Tuning a minibinder against a flavin reductase-like protein

The target, a flavin reductase-like domain-containing protein from Alphaproteobacteria: MYYATEKNDHGLSYNPIKACVVPRPIGWITSVSPDGLINAAPYSFFNMLSYSPPYVLFSGGGHVEDQKEKDSVANVRATGEFVYNMATWDQRDQMNNTGLIVDRAVEELAETGLEALPSKLVSPPRIKGAPVHLECKLHEIVNLPGKDATSTHQAVFGLVVGVHIADDAITAEGIFDVARYKPLSRLGYKDYAWTDESVIFQMEKRTPEEMSDKAPKSSE

The starting binder, 93 residues long: MTSEELSDLIEELIEKKDAAEKGELDIEQLEKLVEVILSAQNYVDAIDMAGENGEGAGLDEEDEKNAHRLNLLSPAVWKVLDAKEEAAEKAKQ

Here is the predicted structure of the unmutated complex.
């Protein structure tokens, strides 16, 4: 099937576009208001964008009234700081429940089964139990315009200034074995996946010389 | 907008889709209709996205049903509009 996004006449049960961009890493973002209130929310529009220096992106938006910014985006705009927490299978319920948490004191996070740990270079806390935390400073917020305010998103670009990796995930060879934590990805609709060793394979990069030996030939 | 308001809008759009299929709407009316359907689709998708990212409640069961009904209206109305635009273009020649 084919449809133009301008017409949006796909005729399917649900909008298929989010199911076309998978698997998506989950940005489990902590931020604080200028008044010190914590927000924690998972973002399925998240990724690593570069690595020297490292940059990440999360995109938030929504509709629900004339409030054009979500609480995480508003906090980052006001404070210039956020923390990425890696979402894993073991914390899947806690991650999902943070979707209902807005403007909470640190003590109130315990109602979701979460424990906050201090960050080193930024004010937002880290979520205890996540095997990776990235402390980020705001680089830029880019508006992704929609038809109106209800469909406008903000892409939040962050420079990673601090990295936390669980010691138990580092092998004797000094390799980070993230698969042991079963990091979560978002698929389309209500679907998630996790990564473990059963779905991981290695690819060897070939030289141009090796590729010409593998050029398509008439066989079989 | 509430779930009830969305439901009421979709019932109105169904009536207009039925009128379109009977040939009772002109090109300008059909253009308005596809624009309203698209705006409603964008509204529903924004609610769904907010829920997905933990920024709102997302779609409840009634809203999901209405989203599906709305998505079915779009191709039906576009089919009529495209046919009328093609006929009007041929009549100019």
């Amino acid at each position: 099937m084919y449809y133009a996004t301008e017409k949006n006449d796909h005729g399917l049960s649900y909008n298929p576009i989010k199911a076309c961009v998978v698997p998506r890493p989950i940005g489990w973002i902590t931020s604080v208001s200028p008044d010190g209130l914590i927000n924690a929310a998972p973002y399925s529009f998240f990724n690593m964008l570069s690595y020297s220096p490292p940059y990440v992106l999360f995109s938030g938006g929504g509709h629900v009234e004339d409030q054009k910014e979500k609480d995480s985006v508003a906090n980052v705009r006001a404070t210039g700081e956020f923390v990425y927490n890696m979402a894993t299978w073991d914390q899947r319920d806690q991650m999902n429940n943070t979707g209902l948490i807005v403007d909470r004191a640190v003590e109130e996070l315990a109602e979701t089964g979460l424990e906050a740990l201090p960050s080193k270079l930024v004010s937002p806390p880290r979520i205890k139990g996540a095997p990776v935390h990235l402390e980020c400073k705001l680089h830029e917020i880019v508006n992704l315009p929609g038809k109106d305010a209800t469909s406008t998103h903000q892409a939040v670009f962050g420079l990673v200034v601090g990295v936390h990796i669980a010691d138990d995930a580092i092998t004797a060879e000094g390799i980070f074995d993230v698969a042991r934590y079963k990091p979560l990805s978002r698929l389309g609709y209500k679907d998630y996946a996790w990564t473990d060793e059963s779905v991981i394979f290695q690819m060897e990069k070939r030289t141009p010389e090796e590729m010409s030996d593998k050029a398509p030939k008439s066989s079989e | 907008m509430t779930s009830e308001e969305l439901s009421d809008l979709i019932e109105e759009l169904i009536e207009k889709k039925d009128a379109a299929e009977k040939g009772e709407l002109d090109i300008e009316q059909l253009e308005k209709l596809v624009e309203v359907i698209l705006s409603a689709q964008n509204y529903v998708d924004a609610i769904d996205m907010a829920g997905e990212n933990g920024e709102g409640a997302g779609l409840d069961e009634e809203d999901e049903k209405n989203a599906h009904r709305l998505n079915l209206l779009s191709p039906a109305v576009w089919k009529v509009l495209d046919a009328k635009e093609e006929a009007a273009e041929k009549a100019k020649q």

The site consists mostly of target loops, including residues 6–15, 44–45 and 61–64, along with the target's positively charged K18, K70, R186 and K190. The binder meets it with helix 2, helix 3 and the loop between them. Below, residues belong to the binder unless marked as the target's. All structures and binding outcomes here are computational estimates, and none has been measured.

What happens with M49->T and E52->D, both in helix 2?

Result: The predicted effect is positive, and this becomes the working design. T49 still rests against target F45 and adds a hydrogen bond to target K18. The shorter D52 keeps salt bridges to target K18 and R186 but gives up the one to target R24. Neither replacement can be credited alone.

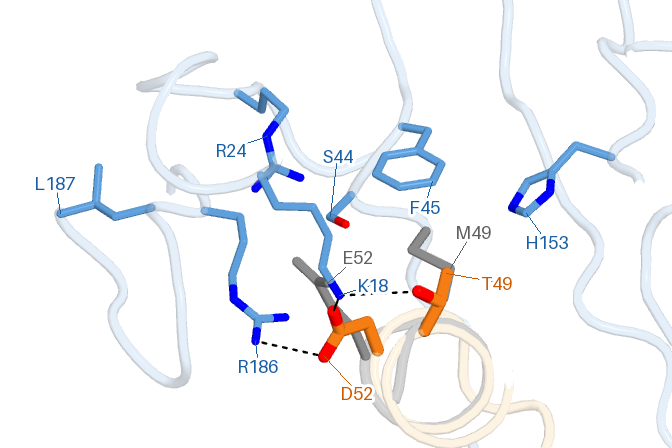
M49->T and E52->D near target K18, F45 and R186, with old side chains gray, new ones orange and target residues blue. Each close-up shows one of several predicted models, with close polar atoms joined by dashes; the text follows the consensus of the predictions, so the two can differ.

How does the working design respond to A46->E in helix 2 and D60->Y in the loop?

Result: The pair is expected to enhance affinity, and both are kept. A46 touched target T150, whereas the longer, polar E46 lies against target S151. Position 60 has no lasting contact before or after. Elsewhere, D52 regains its bridge to target R24 and T49 loses its bond to target K18, so the benefit may be partly indirect.

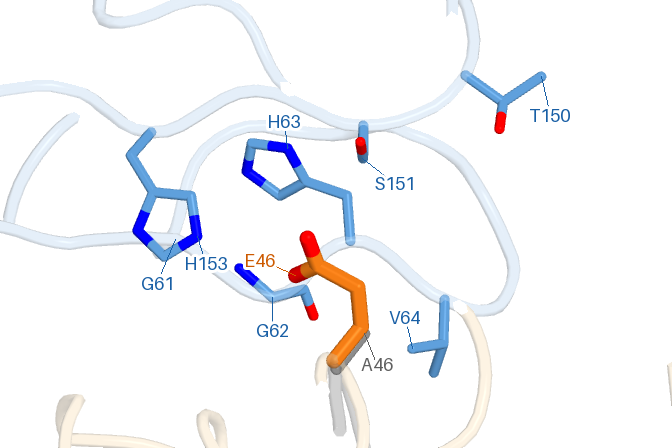
A46->E near target H63, T150, S151 and H153.

What about N71->T and L72->P in helix 3?

Result: This variant underperforms in silico and is dropped. T71 stays against target H10, but its hydrogen bond goes to the backbone of target L12 instead of S13. L72 only grazed target G11, and P72 makes no stable contact. Proline lacks a backbone NH and may disturb the helix.

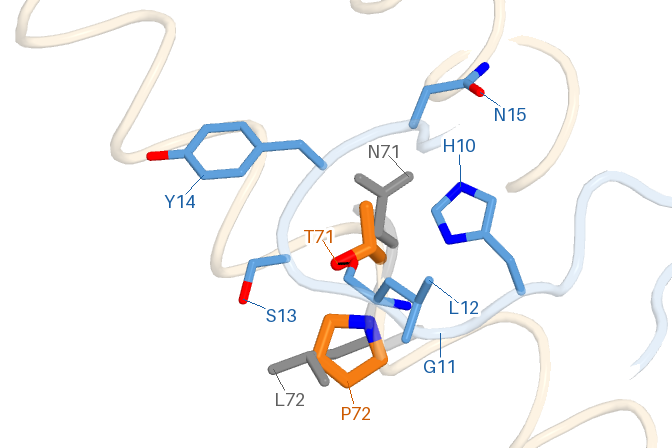
N71->T and L72->P beside target residues H10 through N15.

Does S74->D, further along helix 3, help or hurt?

Result: The predicted effect is negative, so serine stays. Both side chains sit against target D9, and aspartate adds a hydrogen bond to its backbone. Placing negative charges together may cost more than that bond returns. D52 also loses its bridge to target R24.

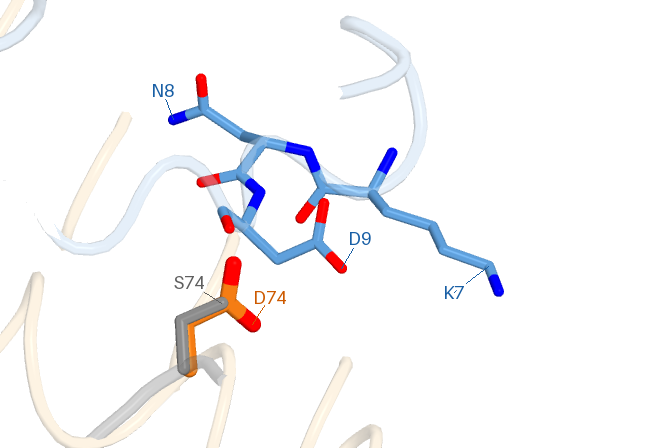
S74->D with target K7, N8 and D9.

What does T49->M do, restoring the original helix 2 residue?

Result: It outperforms the working design in silico and is carried forward. Threonine touched target F45, while the long, flexible methionine also reaches target G61 and G62. Nearby, E46 gains a backbone hydrogen bond with target H63 and contact with target H153. This isolated change suggests that threonine was not the source of the first step's gain, although its surroundings have since changed.

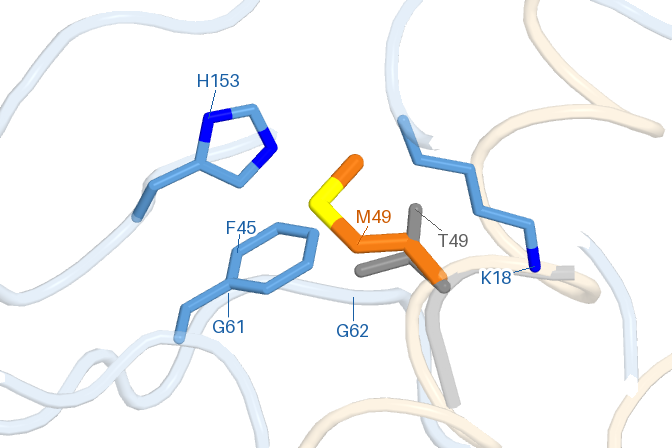
T49->M with target F45, G61 and G62.

How do D48->E in helix 2 and L59->V in the loop fare?

Result: They are expected to reduce affinity and are set aside. E48 preserves the salt bridge to target K18, while V59 loses leucine's faint contact with target K190. D52 loses its packing against target K18 and F45 and its backbone bond with target S44. The longer acid may unsettle this neighborhood, but its effect is not isolated.

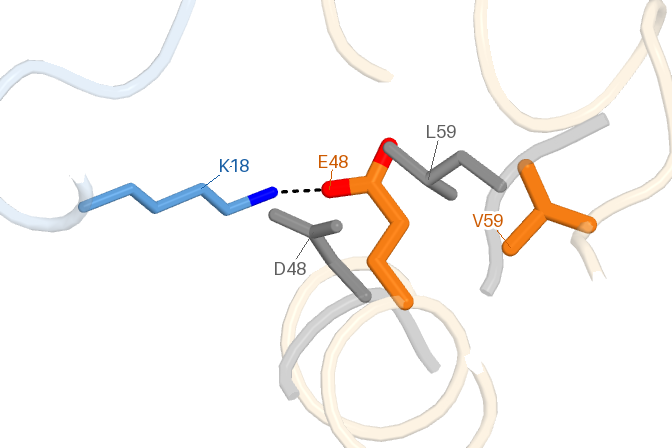
D48->E and L59->V, shown with target K18.

What follows from E46->Q in helix 2 and A67->Q in helix 3?

Result: The predicted effect is strongly negative, and neither is kept. E46 hydrogen-bonded to target H153 and the backbone of target H63, but Q46 merely touches target G62. Q67 reaches target Y14, where alanine only brushed target S13. Glutamine is about the size of glutamate, so the lost carboxylate is a plausible cause.

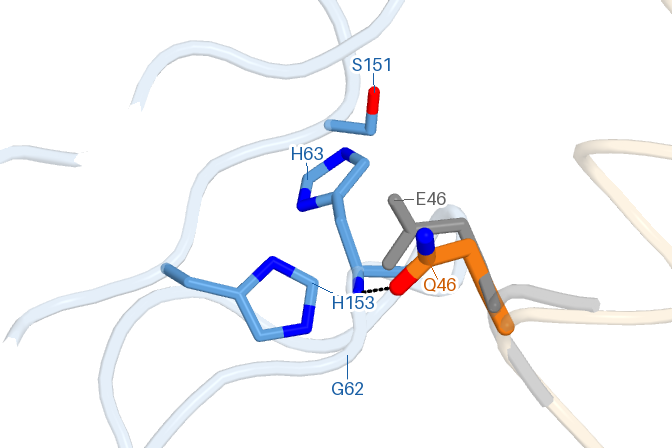
E46->Q near target G62, H63 and H153.

Suppose helix 2 takes Q41->N and D45->Q?

Result: The variant underperforms by a wide margin in silico and is discarded. Q41 hydrogen-bonded to the backbone of target N8, and D45 to target N15. Their successors scarcely reach these partners. Hydrogen bonds depend on distance and angle, which probably explains why remaining polar is insufficient.

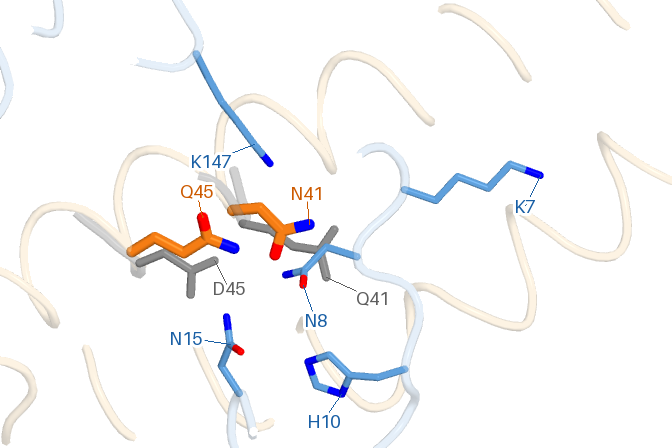
Q41->N and D45->Q near target K7, N8 and N15.

What is the effect of G54->L in the loop?

Result: It is expected to reduce affinity greatly, so glycine remains. G54 made a backbone-to-backbone hydrogen bond with target P42, whereas L54 only skims target P42 and G99. Lacking a side chain, glycine probably permits a turn or close approach that leucine cannot.

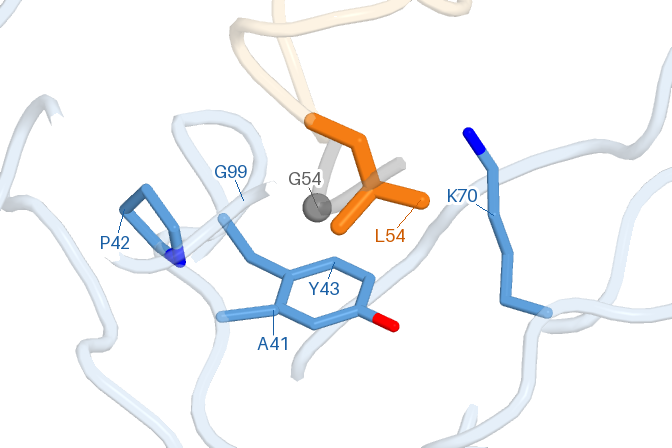
G54->L beside target P42, Y43 and G99.

How about A50->H in helix 2?

Result: The predicted effect is large and negative, and alanine is retained. A50 nestled against target G62. Histidine reaches target H63 and hydrogen-bonds to target K70 and the backbone of target V64. However, E46 loses its backbone-to-backbone bond with target H63, and M49 leaves target G62. The ring seems to gain contacts by displacing more useful ones.

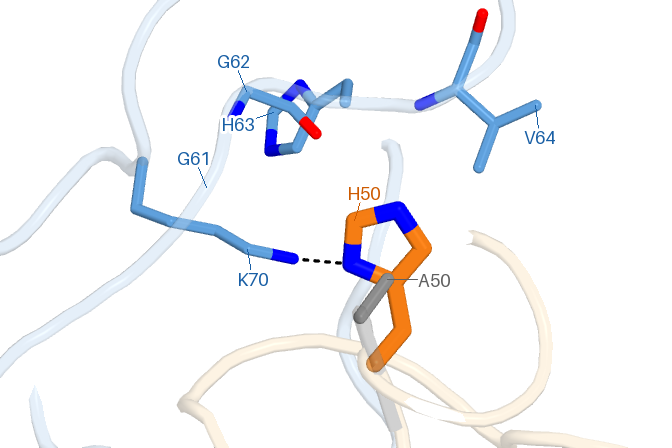
A50->H among target G62, H63, V64 and K70.

Where do the loop replacements N53->W and G56->N lead?

Result: The pair underperforms in silico and is not adopted. N53 hydrogen-bonded to the backbones of target F45 and G61. Tryptophan covers more surface and bonds to the backbone of target S59 instead, while M49 loses target G61 and G62, possibly through crowding. N56 gives up glycine's marginal contact with target G99.

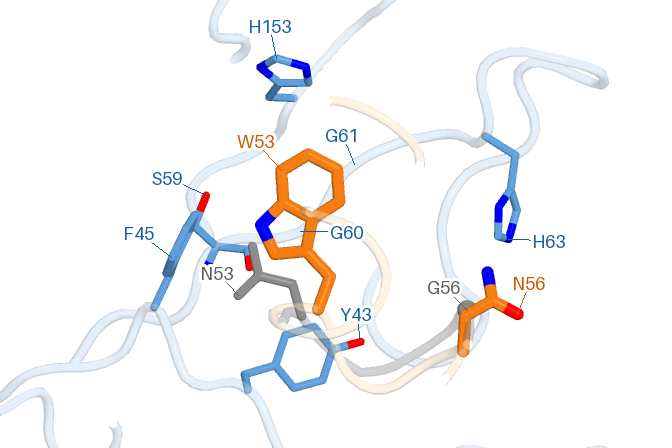
N53->W and G56->N, shown with target Y43, F45, S59 and G61.

What if helix 3 receives E64->S and W78->D?

Result: This step is expected to reduce affinity, leaving the working design unchanged. S64 still touches target Y14 but loses the salt bridge to target K190. W78 lay against target K7 and D9, whereas D78 keeps only the latter contact and brings like charges together. Either replacement could be responsible.

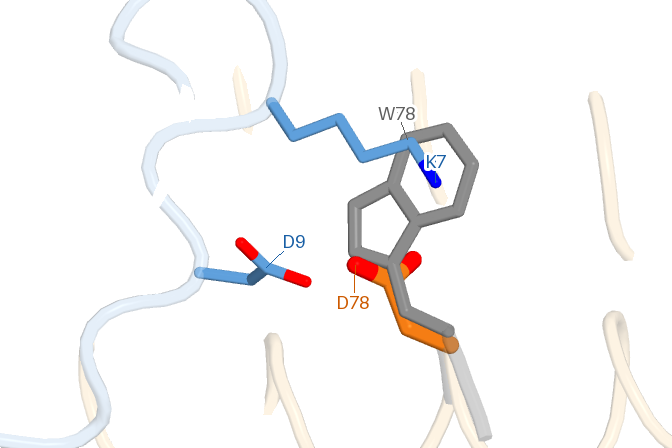
W78->D next to target K7 and D9.

How does the loop take N53->D on its own?

Result: The predicted effect is sharply negative, and asparagine stays. D53 keeps contact with target Y43 but hydrogen-bonds to target S44 in place of the backbones of target F45 and G61. E46 and M49 lose contacts too. With size nearly unchanged, the added charge or missing amide donor is the likely cause.

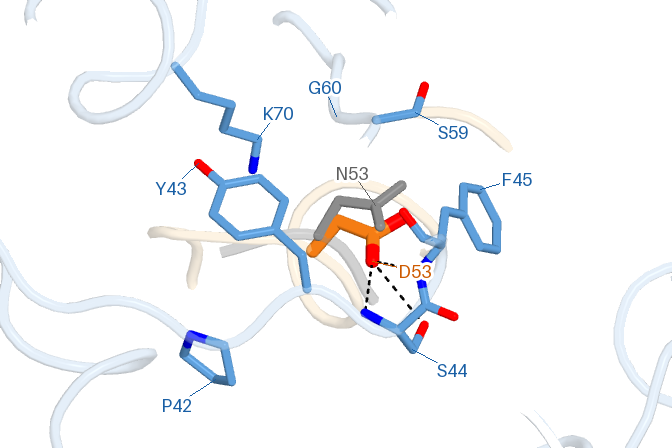
N53->D near target Y43, S44, F45 and K70.

What comes of Q41->V and E46->S in helix 2?

Result: The variant underperforms heavily in silico and is rejected. The binder shifts on the target. V41 loses the bond to target N8 and only brushes target I101 and V102, while S46 holds neither target H63 nor H153. D45 also leaves target N15. Shortening both side chains may remove anchors that position the helix.

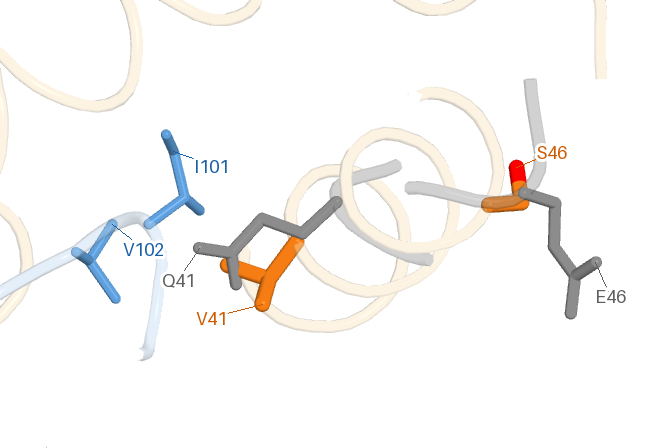
Q41->V and E46->S with target I101 and V102, the old binder overlaid on the new pose.

What do H68->L and S74->Y bring to helix 3?

Result: They are expected to reduce affinity substantially and are not kept. L68 touches target S13 and Y14 but cannot reproduce histidine's hydrogen bond to the serine. Y74 retains target D9, adds target N8 and bonds to the backbone of target K7, while W78 loses target D9. The missing polar bond and the added bulk may both contribute.

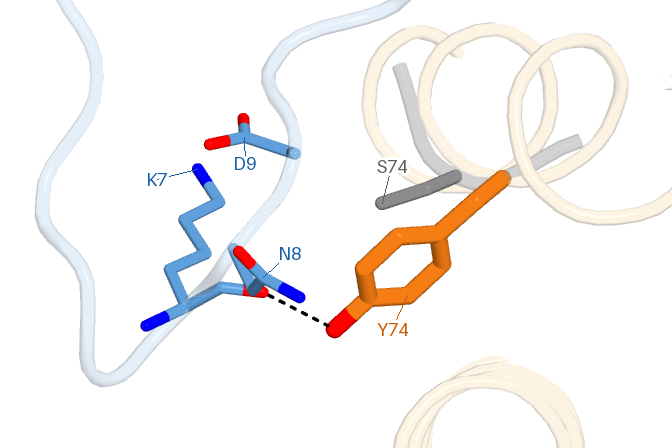
S74->Y alongside target K7, N8 and D9.

The best design overall is the one reached with T49->M. It carries A46->E, E52->D and D60->Y, far outperforms the start in silico, and has a confidently predicted interface.

Its sequence: MTSEELSDLIEELIEKKDAAEKGELDIEQLEKLVEVILSAQNYVDEIDMAGDNGEGAGLYEEDEKNAHRLNLLSPAVWKVLDAKEEAAEKAKQ

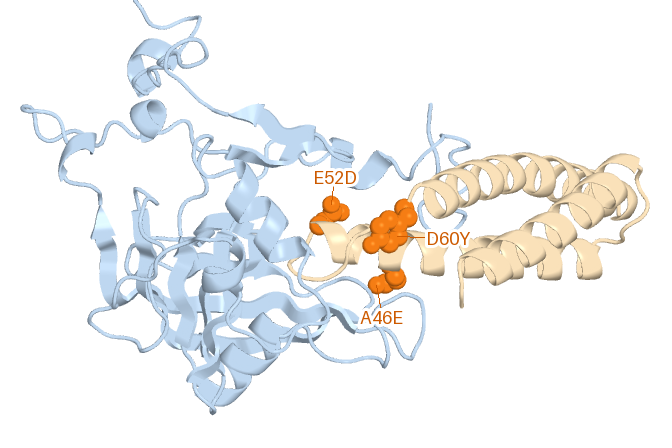
The final complex, with the target pale blue, the binder pale orange and side chains that differ from the start as orange spheres.

For this target, the predictions favor an acidic helix 2, with D48 and D52 facing target K18, D52 also reaching target R186, and E46 engaging target H63 and H153. They favor a long hydrophobic M49 across target F45, G61 and G62, a small A50 beside it, and Q41 and D45 hydrogen-bonding to target N8 and N15. In the loop, they prefer a neutral amide at 53 and glycine at 54, while Y60 has no evident interface role.

Along helix 3, the favored design pairs E64 and D82 with target K190 and K7, hydrogen-bonds H68 and N71 to target S13, and sets a small neutral S74 and an aromatic W78 against target D9. The preferences at 49, 50, 53, 54 and 74 are the clearest, since each position is changed alone.

The predictions argue against acids near target D9, bulk at 50 or 54, charge at 53, and probably proline within helix 3. They reward preserving the existing hydrogen bonds and close packing around target residues 61–63 over adding contacts at their expense.